Designing a Minibinder for a DinB-like Protein

The target, a DinB-like domain-containing protein from Micrococcales: MESSAWEFEARYEDWLPGLALMRDALLEQLADADLDRNLGGDTLTWGQLIDDCAQMQGSYLDAFVELEQHWAPPRPPGQHRSTVAEILDDFHALDRELQRVLGTFSGEDWDAVITRPDGTRRTRRAQLEVHAQFMLIFLAKATVYARAQNRVIPPSLQTFVG

The starting binder, 69 residues long: GMTEEEIREIFREVLSENPSPEDIFDHLAEVLEDFSDEDLQAMLDVARKAGHKLLTSVVSFEILHRVIR

Computed backbone of the complex, before any changes:
């Protein structure tokens, strides 16, 4: 085995600050009116896309605590946050609570099993990987929106998403 | 490879030169491009021992970037 081959042990809690900064750097470029824009067709608006991300983040946070995961009820049409500042404040509150919750876990706590909505079962450790994956998926979608609307892609995000 | 002391000096310089977490991320990510895989692992270990979440995150993403590319 070559020394440069990574046996990357998943410590996905290390990723969270960077993912949050990439998200913030992109969202901070939006004006409040942009929240009602989509890319045409039946694409989600920015506000809907962002609300889906926040609802997913909340669902994972609750599951880390309760060991059962539930999807949020569908948001009524037209009900998304109306300002970017409110959105960022809400994400920062979720980030803080997630970091607090994850910080309470010792080694054996990470092996506790979460039951997902479809009945499949994953450890907290495995669920954190899936949490990071949905954040990456959101960033990929948001990058496409930003490029389609001729927005600046932050350098940190440009390096990672291309 | 790099010593722990050399690594801490790099982190200190990046932190001192940049007023915001976003600037720290951007600067450190650029700096990390030039380091070997072995040096990146050492840098990750130092950041983790220090409990510095932002530095740990940035080094982790550079490692991930090399693994997936």
């Amino acid at each position: 085995m070559e020394s440069s081959a990574w046996e990357f042990e998943a410590r996905y809690e290390d990723w969270l600050p960077g993912l949050a900064l990439m998200r913030d750097a992109l969202l901070e470029q939006l004006a409040d009116a942009d929240l009602d824009r989509n890319l045409g067709g039946d694409t989600l608006t920015w506000g809907q896309l962002i609300d889906d991300c926040a609802q997913m983040q909340g669902s994972y946070l609750d599951a880390f605590v309760e060991l059962e995961q539930h999807w949020a009820p569908p948001r009524p049409p037209g009900q998304h946050r109306s300002t970017v500042a409110e959105i960022l404040d809400d994400f920062h509150a979720l980030d803080r609570e997630l970091q607090r919750v994850l910080g309470t876990f010792s080694g054996e706590d990470w092996d506790a099993v979460i039951t997902r909505p479809d009945g499949t079962r994953r450890t907290r450790r495995a669920q954190l990987e899936v949490h990071a994956q949905f954040m990456l998926i959101f960033l990929a979608k948001a990058t496409v929106y930003a490029r389609a609307q001729n927005r600046v892609i932050p350098p940190s995000l440009q390096t990672f998403v291309g | 490879g790099m010593t722990e002391e050399e690594i801490r000096e790099i982190f200190r310089e990046v932190l001192s030169e940049n007023p915001s977490p976003e600037d720290i991320f951007d600067h450190l990510a650029e700096v990390l491009e030039d380091f070997s895989d072995e040096d990146l692992q050492a840098m990750l270990d130092v950041a983790r021992k220090a409990g510095h979440k932002l530095l740990t995150s940035v080094v982790s993403f550079e490692i991930l970037h090399r693994v997936i590319r």

The site centred on a helical stretch of the target from A10 to A25 and on its C-terminal segment, from P154 to G162. All structures and binding effects described here were computed, not measured. Each candidate added binder mutations to the baseline, meaning the best design so far. The first baseline was the starting binder, which could not be placed reliably on the target.

Candidate 1. K53L+I63W+L64F altered three residues in the binder's fourth helix, none with known contacts. The variant was expected to fall short of the baseline in binding the target. Removing a charge and adding aromatic bulk left its placement uncertain.

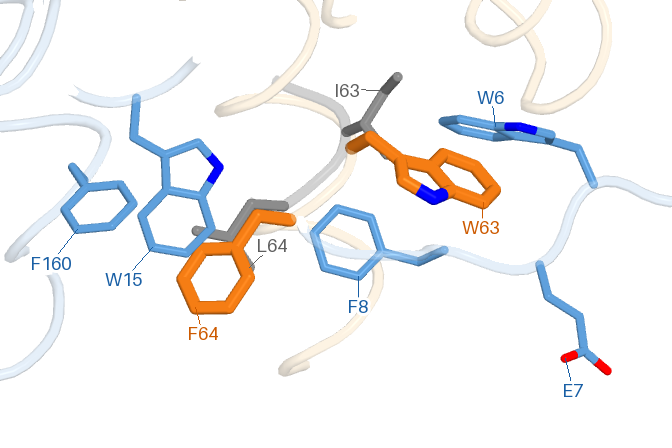
I63W and L64F near target W6, F8, W15 and F160, with old side chains gray, new ones orange and target residues blue. Throughout, dashed lines are the polar contacts of just the one model drawn; the text counts only contacts that most of the models share.

Candidate 2. E22D+F61H shortened an acid in the second helix and made a ring in the fourth more polar. Neither had established partners. Predicted binding worsened, and no dependable interface emerged to explain why.

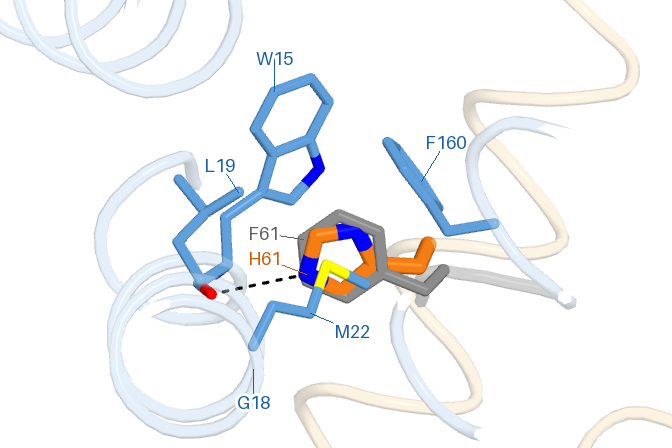
F61H with target W15, L19, M22 and F160.

Candidate 3. S57M+S60A removed two hydroxyl groups of unknown role from the fourth helix. Next to the baseline, the variant was predicted to bind worse. It gave up possible hydrogen bonds and still lacked a settled position.

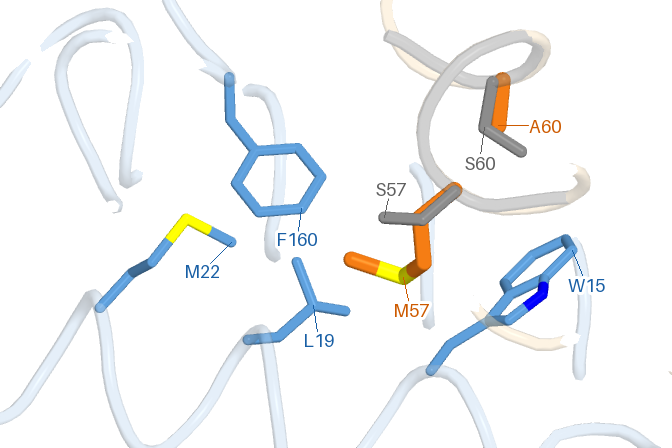
S57M and S60A near target W15, L19, M22 and F160, with the old binder laid onto the new pose.

Candidate 4. L40Q+R69Y put a polar residue in the third helix and an aromatic one at the C-terminus, both at positions without defined contacts. Binding was expected to fall below the baseline. The complex remained too uncertain to suggest a cause.

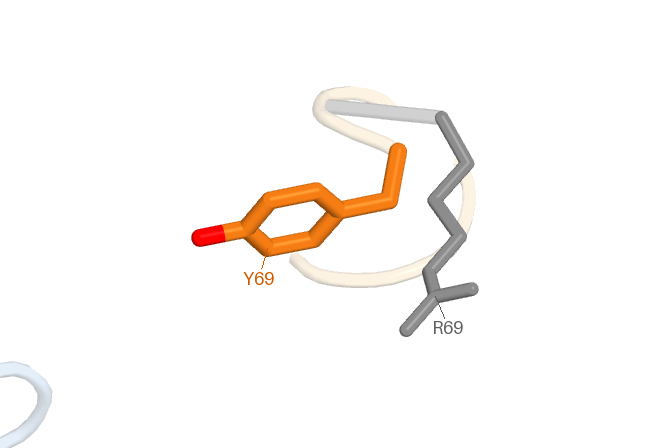
R69Y, with the old binder laid onto the new pose and no target residue close enough to draw.

Candidate 5. E22Q+F25H+S57L neutralized an acid and made a ring more polar in the second helix, and replaced a serine in the fourth. Their partners were unknown. The computed verdict was weaker binding, again without a trustworthy arrangement of the two chains.

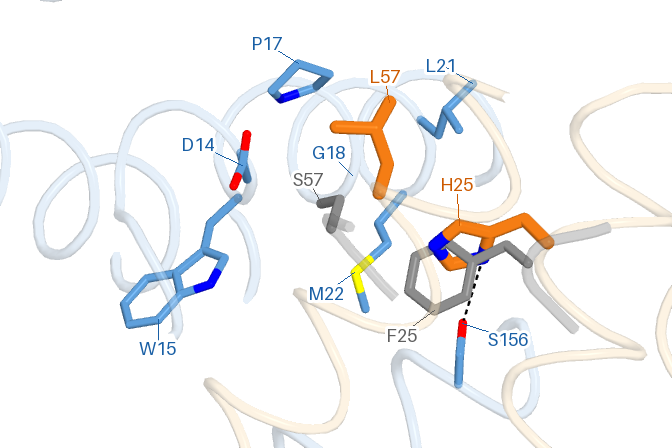
F25H and S57L with target D14, W15, G18, L21, M22 and S156.

Candidate 6. R48H+L54F+L64R removed a positive charge from the third helix and added a ring and a charge to the fourth, all at positions with no assigned contacts. The variant was modelled to bind worse than the starting binder. Its docking was also unresolved.

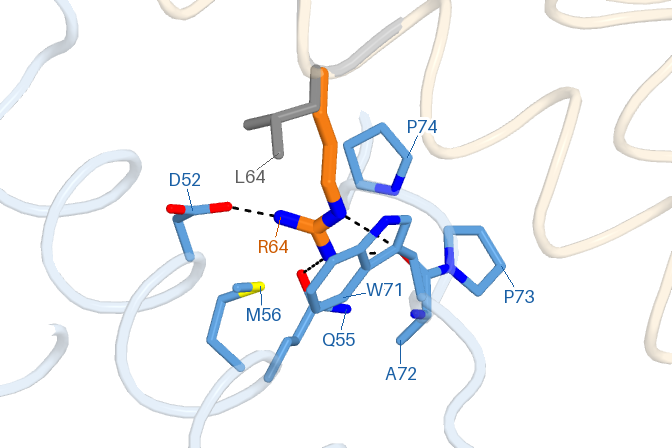
L64R near target D52, Q55, M56 and W71, with the old binder laid onto the new pose.

Candidate 7. D26V+R69H replaced an acid in the second helix and the terminal arginine, neither with known partners. The variant was expected to surpass the baseline by a wide margin, and it became the new baseline. The binder now took a defined position, with V26 resting against target P155, while H69 made no consistent contact. A nonpolar valine plausibly suited the proline ring better than an aspartate, which is costly to strip of water, although the two mutations were not tested separately.

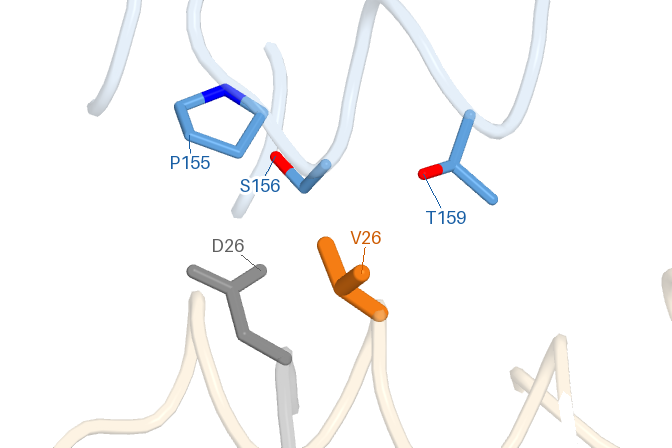
D26V with target P155, S156 and T159.

Candidate 8. Q41E+F61L changed Q41, a third-helix residue with no lasting contact, and F61, which lay against target W15, G18, L19, M22 and F160. Predicted binding held about steady, so the baseline was kept. L61 retained those partners except M22, and E41 only grazed target R11. Binder F25 gained target G18 but lost T159, among other small exchanges. The pocket apparently did not require an aromatic ring.

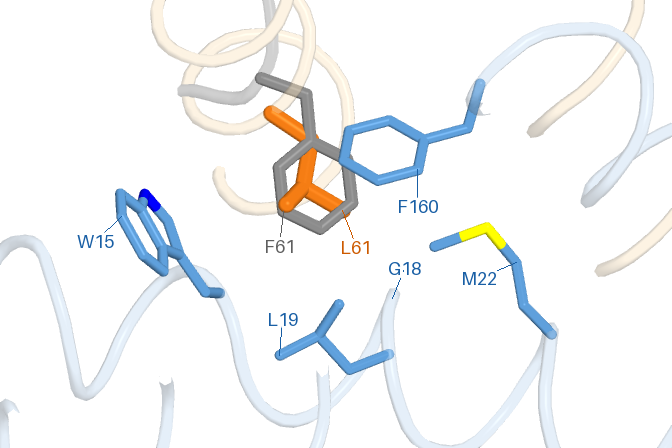
F61L with target W15, G18, L19, M22 and F160.

Candidate 9. R48E+H65N reversed the charge of R48, which formed a salt bridge with target D14 while lying against the like-charged target R11. It also replaced H65, a tail residue touching target F160. The variant was predicted to bind far worse than the baseline and lost its defined position. Repulsion between E48 and target D14 was a likely cause, though losing the histidine ring may also have mattered.

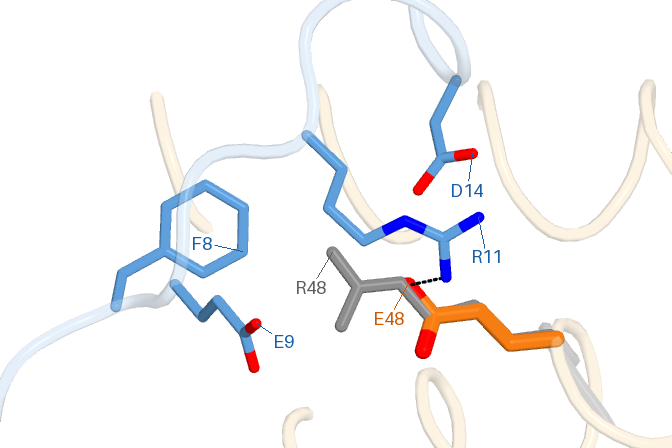
R48E with target F8, E9, R11 and D14.

Candidate 10. S57T+F61Y+V67H changed S57, which hydrogen-bonded to the backbone of target D14 and G18, along with the pocket residue F61 and V67, which had no regular partner. Binding was expected to fall far short of the baseline, and the docking became unreliable. Threonine's extra methyl may have crowded the target helix, or tyrosine's hydroxyl may have been unwelcome in the nonpolar pocket.

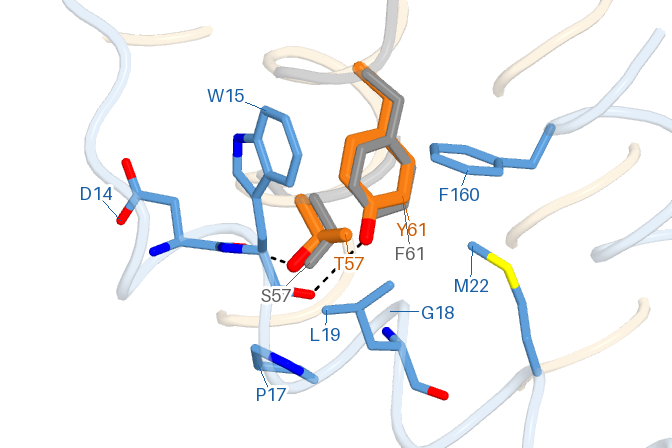
S57T and F61Y with target D14, W15, G18, L19, M22 and F160.

Candidate 11. V26I+H65S enlarged the valine beside target P155 and shrank the histidine beside target F160. Computed binding worsened sharply, leaving no credible interface. Isoleucine may have been too large, but this was also the second steep loss involving H65, which suggested that its ring was useful.

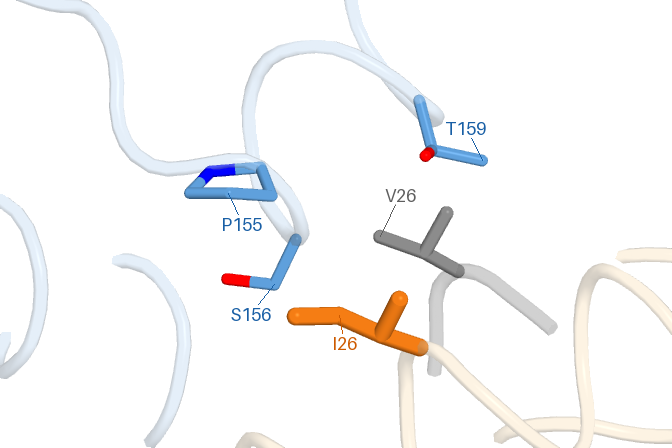
V26I with target P155, S156 and T159.

Candidate 12. L44F+F61H+L64A changed L44, a third-helix residue without a persistent target contact, the pocket residue F61, and L64, which leaned on target W15. Compared with the baseline, the variant was modelled to bind far worse and could no longer be placed with confidence. Histidine was probably too polar for the pocket, although the added bulk at 44 could have disturbed the binder's own fold.

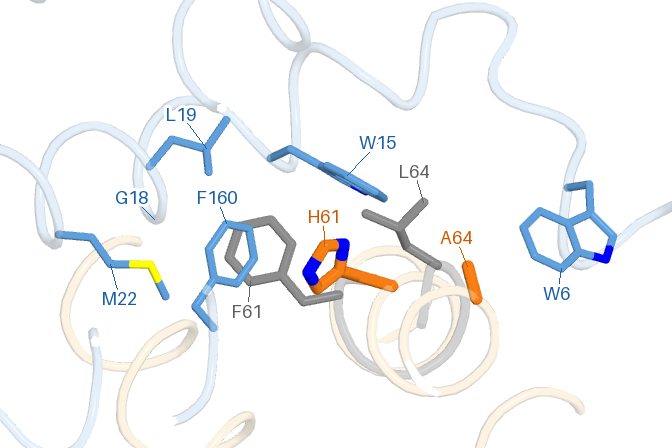
F61H and L64A with target W15, L19, M22 and F160.

Candidate 13. L64G+R66I+V67L removed the side chain touching target W15 and changed two tail residues that had no stable contacts. The variant was expected to surpass the baseline, and replaced it. G64 only brushed target R11 and W15, but I66 now nestled against W15 and F160, and L67 reached F160. Binder S60 gained contact with target D14 and hydrogen bonds to W15, while binder R48 no longer pressed against target R11. Glycine may have let the tail turn so that its nonpolar side chains covered the two aromatic rings, but no mutation could be credited alone.

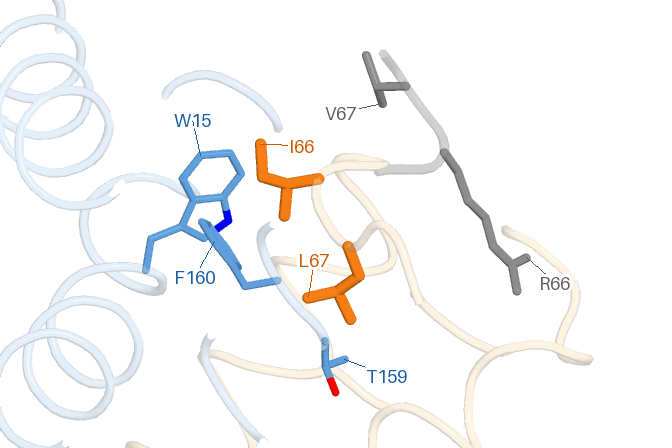
R66I and V67L with target W15, T159 and F160, with the old binder laid onto the new pose.

Candidate 14. F25L+V26G shrank two neighbours in the second helix. F25 lay against target M22, S156 and T159, and V26 against P155. Predicted binding deteriorated greatly, and the binder's placement became doubtful. Both mutations removed nonpolar surface, and glycine may also have weakened the helix.

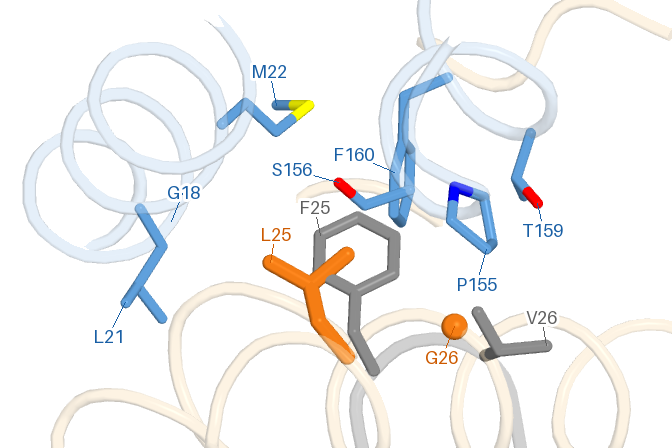
F25L and V26G with target M22, P155, S156 and T159.

Candidate 15. E22A+F25L+L67K again shrank F25 and put a charge in place of the leucine on target F160. It also truncated E22, which touched target P155 and hydrogen-bonded to the side chain and backbone of S156. The variant was predicted to bind far worse than the baseline, with no dependable docking. Alanine could not make those bonds, though any of the three mutations might have contributed.

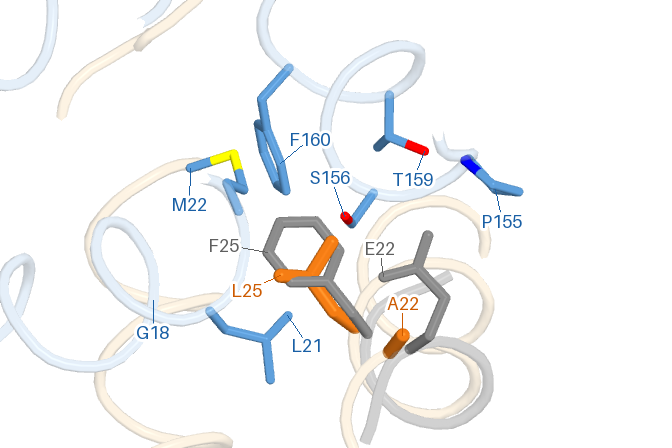
E22A and F25L with target M22, P155, S156 and T159.

Candidate 16. F25W+S57M enlarged the ring lying on target M22, S156 and T159, and replaced the serine bonded to the target's backbone. Binding was expected to drop far below the baseline, and the interface lost definition. Both side chains may have been too big for their spaces, and methionine lacked serine's hydroxyl.

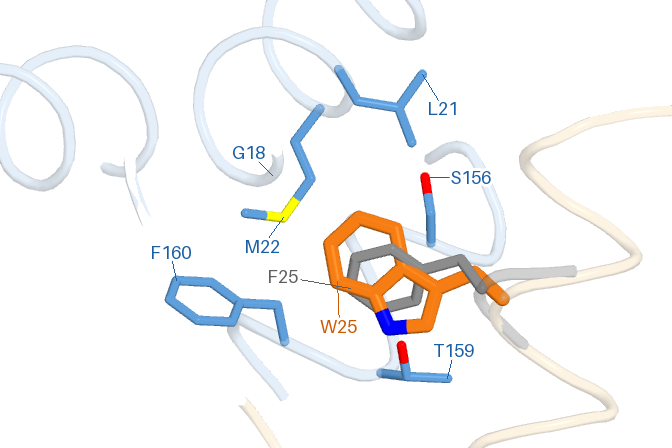
F25W with target G18, L21, M22, S156 and T159.

Candidate 17. R48L+S57A+I66R replaced the arginine paired with target D14, the hydrogen-bonding serine, and the isoleucine on target W15 and F160. The computed verdict was much weaker binding, with no settled position. Alanine would hardly crowd the site, so the loss more likely reflected missing polar bonds, the return of a charge at 66, or both.

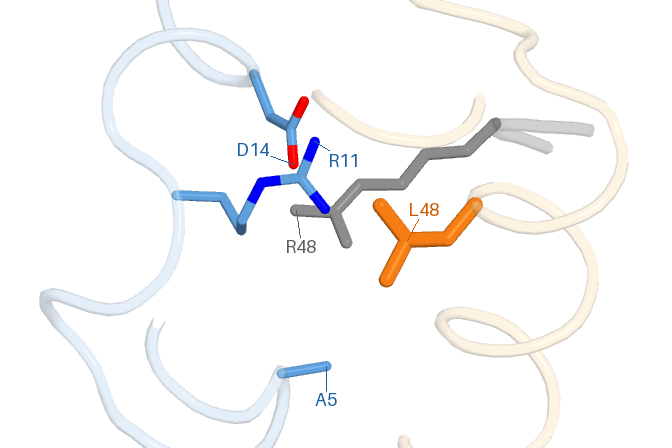
R48L with target A5, R11 and D14.

Candidate 18. D45E+F61L lengthened a third-helix acid that had no consistent target contact and again changed the phenylalanine among target W15, G18, L19, M22 and F160. Next to the baseline, the variant was predicted to bind better, and both mutations were kept. E45 also lacked a steady partner, and L61 retained only W15, G18 and L19. Binder F25 gained target G18, V26 gained S156, and S57 added a hydrogen bond to the backbone of W15. Binder P21, K53 and L67 lost their contacts with target L21, P17 and F160, respectively. The smaller leucine may have let the helices settle closer, but similar shifts brought no gain in candidate 8, so the contacts did not fully explain the result.

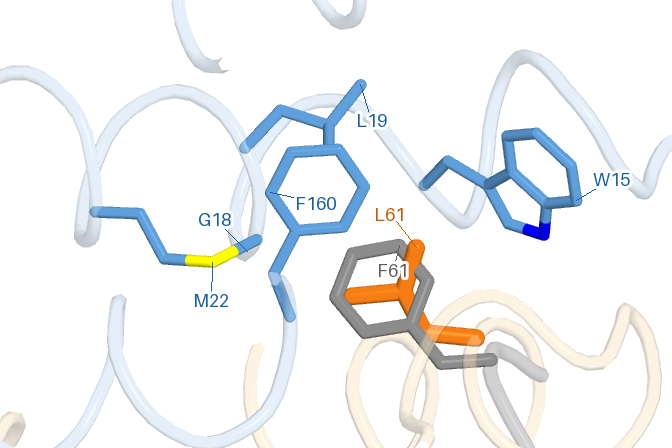
F61L with target W15, G18, L19, M22 and F160.

Candidate 18 was the best design overall, carrying D26V+D45E+F61L+L64G+R66I+V67L+R69H. It had a confidently modelled interface and was predicted to bind far better than the starting binder.

Its sequence: GMTEEEIREIFREVLSENPSPEDIFVHLAEVLEDFSDEDLQAMLEVARKAGHKLLTSVVSLEIGHILIH

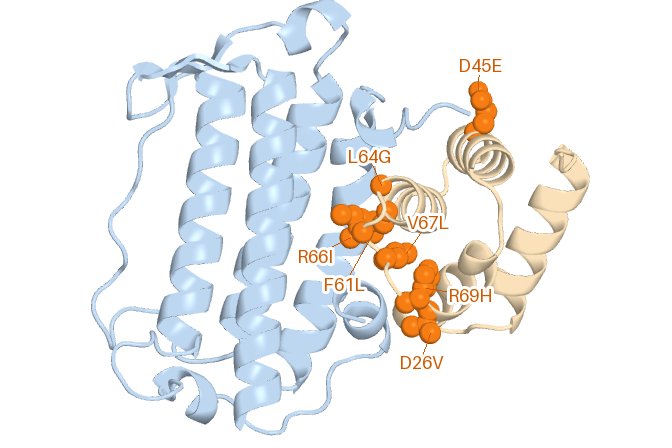
The final complex, with the target pale blue, the binder pale orange and side chains that differ from the start as orange spheres.

The predictions favored a binder that covered the target's nonpolar surface with moderately sized side chains. These were phenylalanine at 25 across target G18, L21, M22, S156 and T159, valine at 26 on P155, leucine at 54 on L21, leucine at 61 by W15 and L19, and isoleucine at 66 against W15, L136 and F160. The tail, following a glycine at 64, also laid I68 along target F160 to G162, while binder residues 68 and 69 made backbone hydrogen bonds with T159.

The favored polar anchors were binder E22 bonded to target S156, R48 paired with D14, S60 bonded to W15, and the small S57 bonded to the backbone of D14, W15 and G18. The predictions argued against replacing these anchors or H65, resizing 25 or 26, placing polar rings at 61, and putting charges at 26, 66 or 67. Because mutations always came in groups, each of these preferences remained an inference.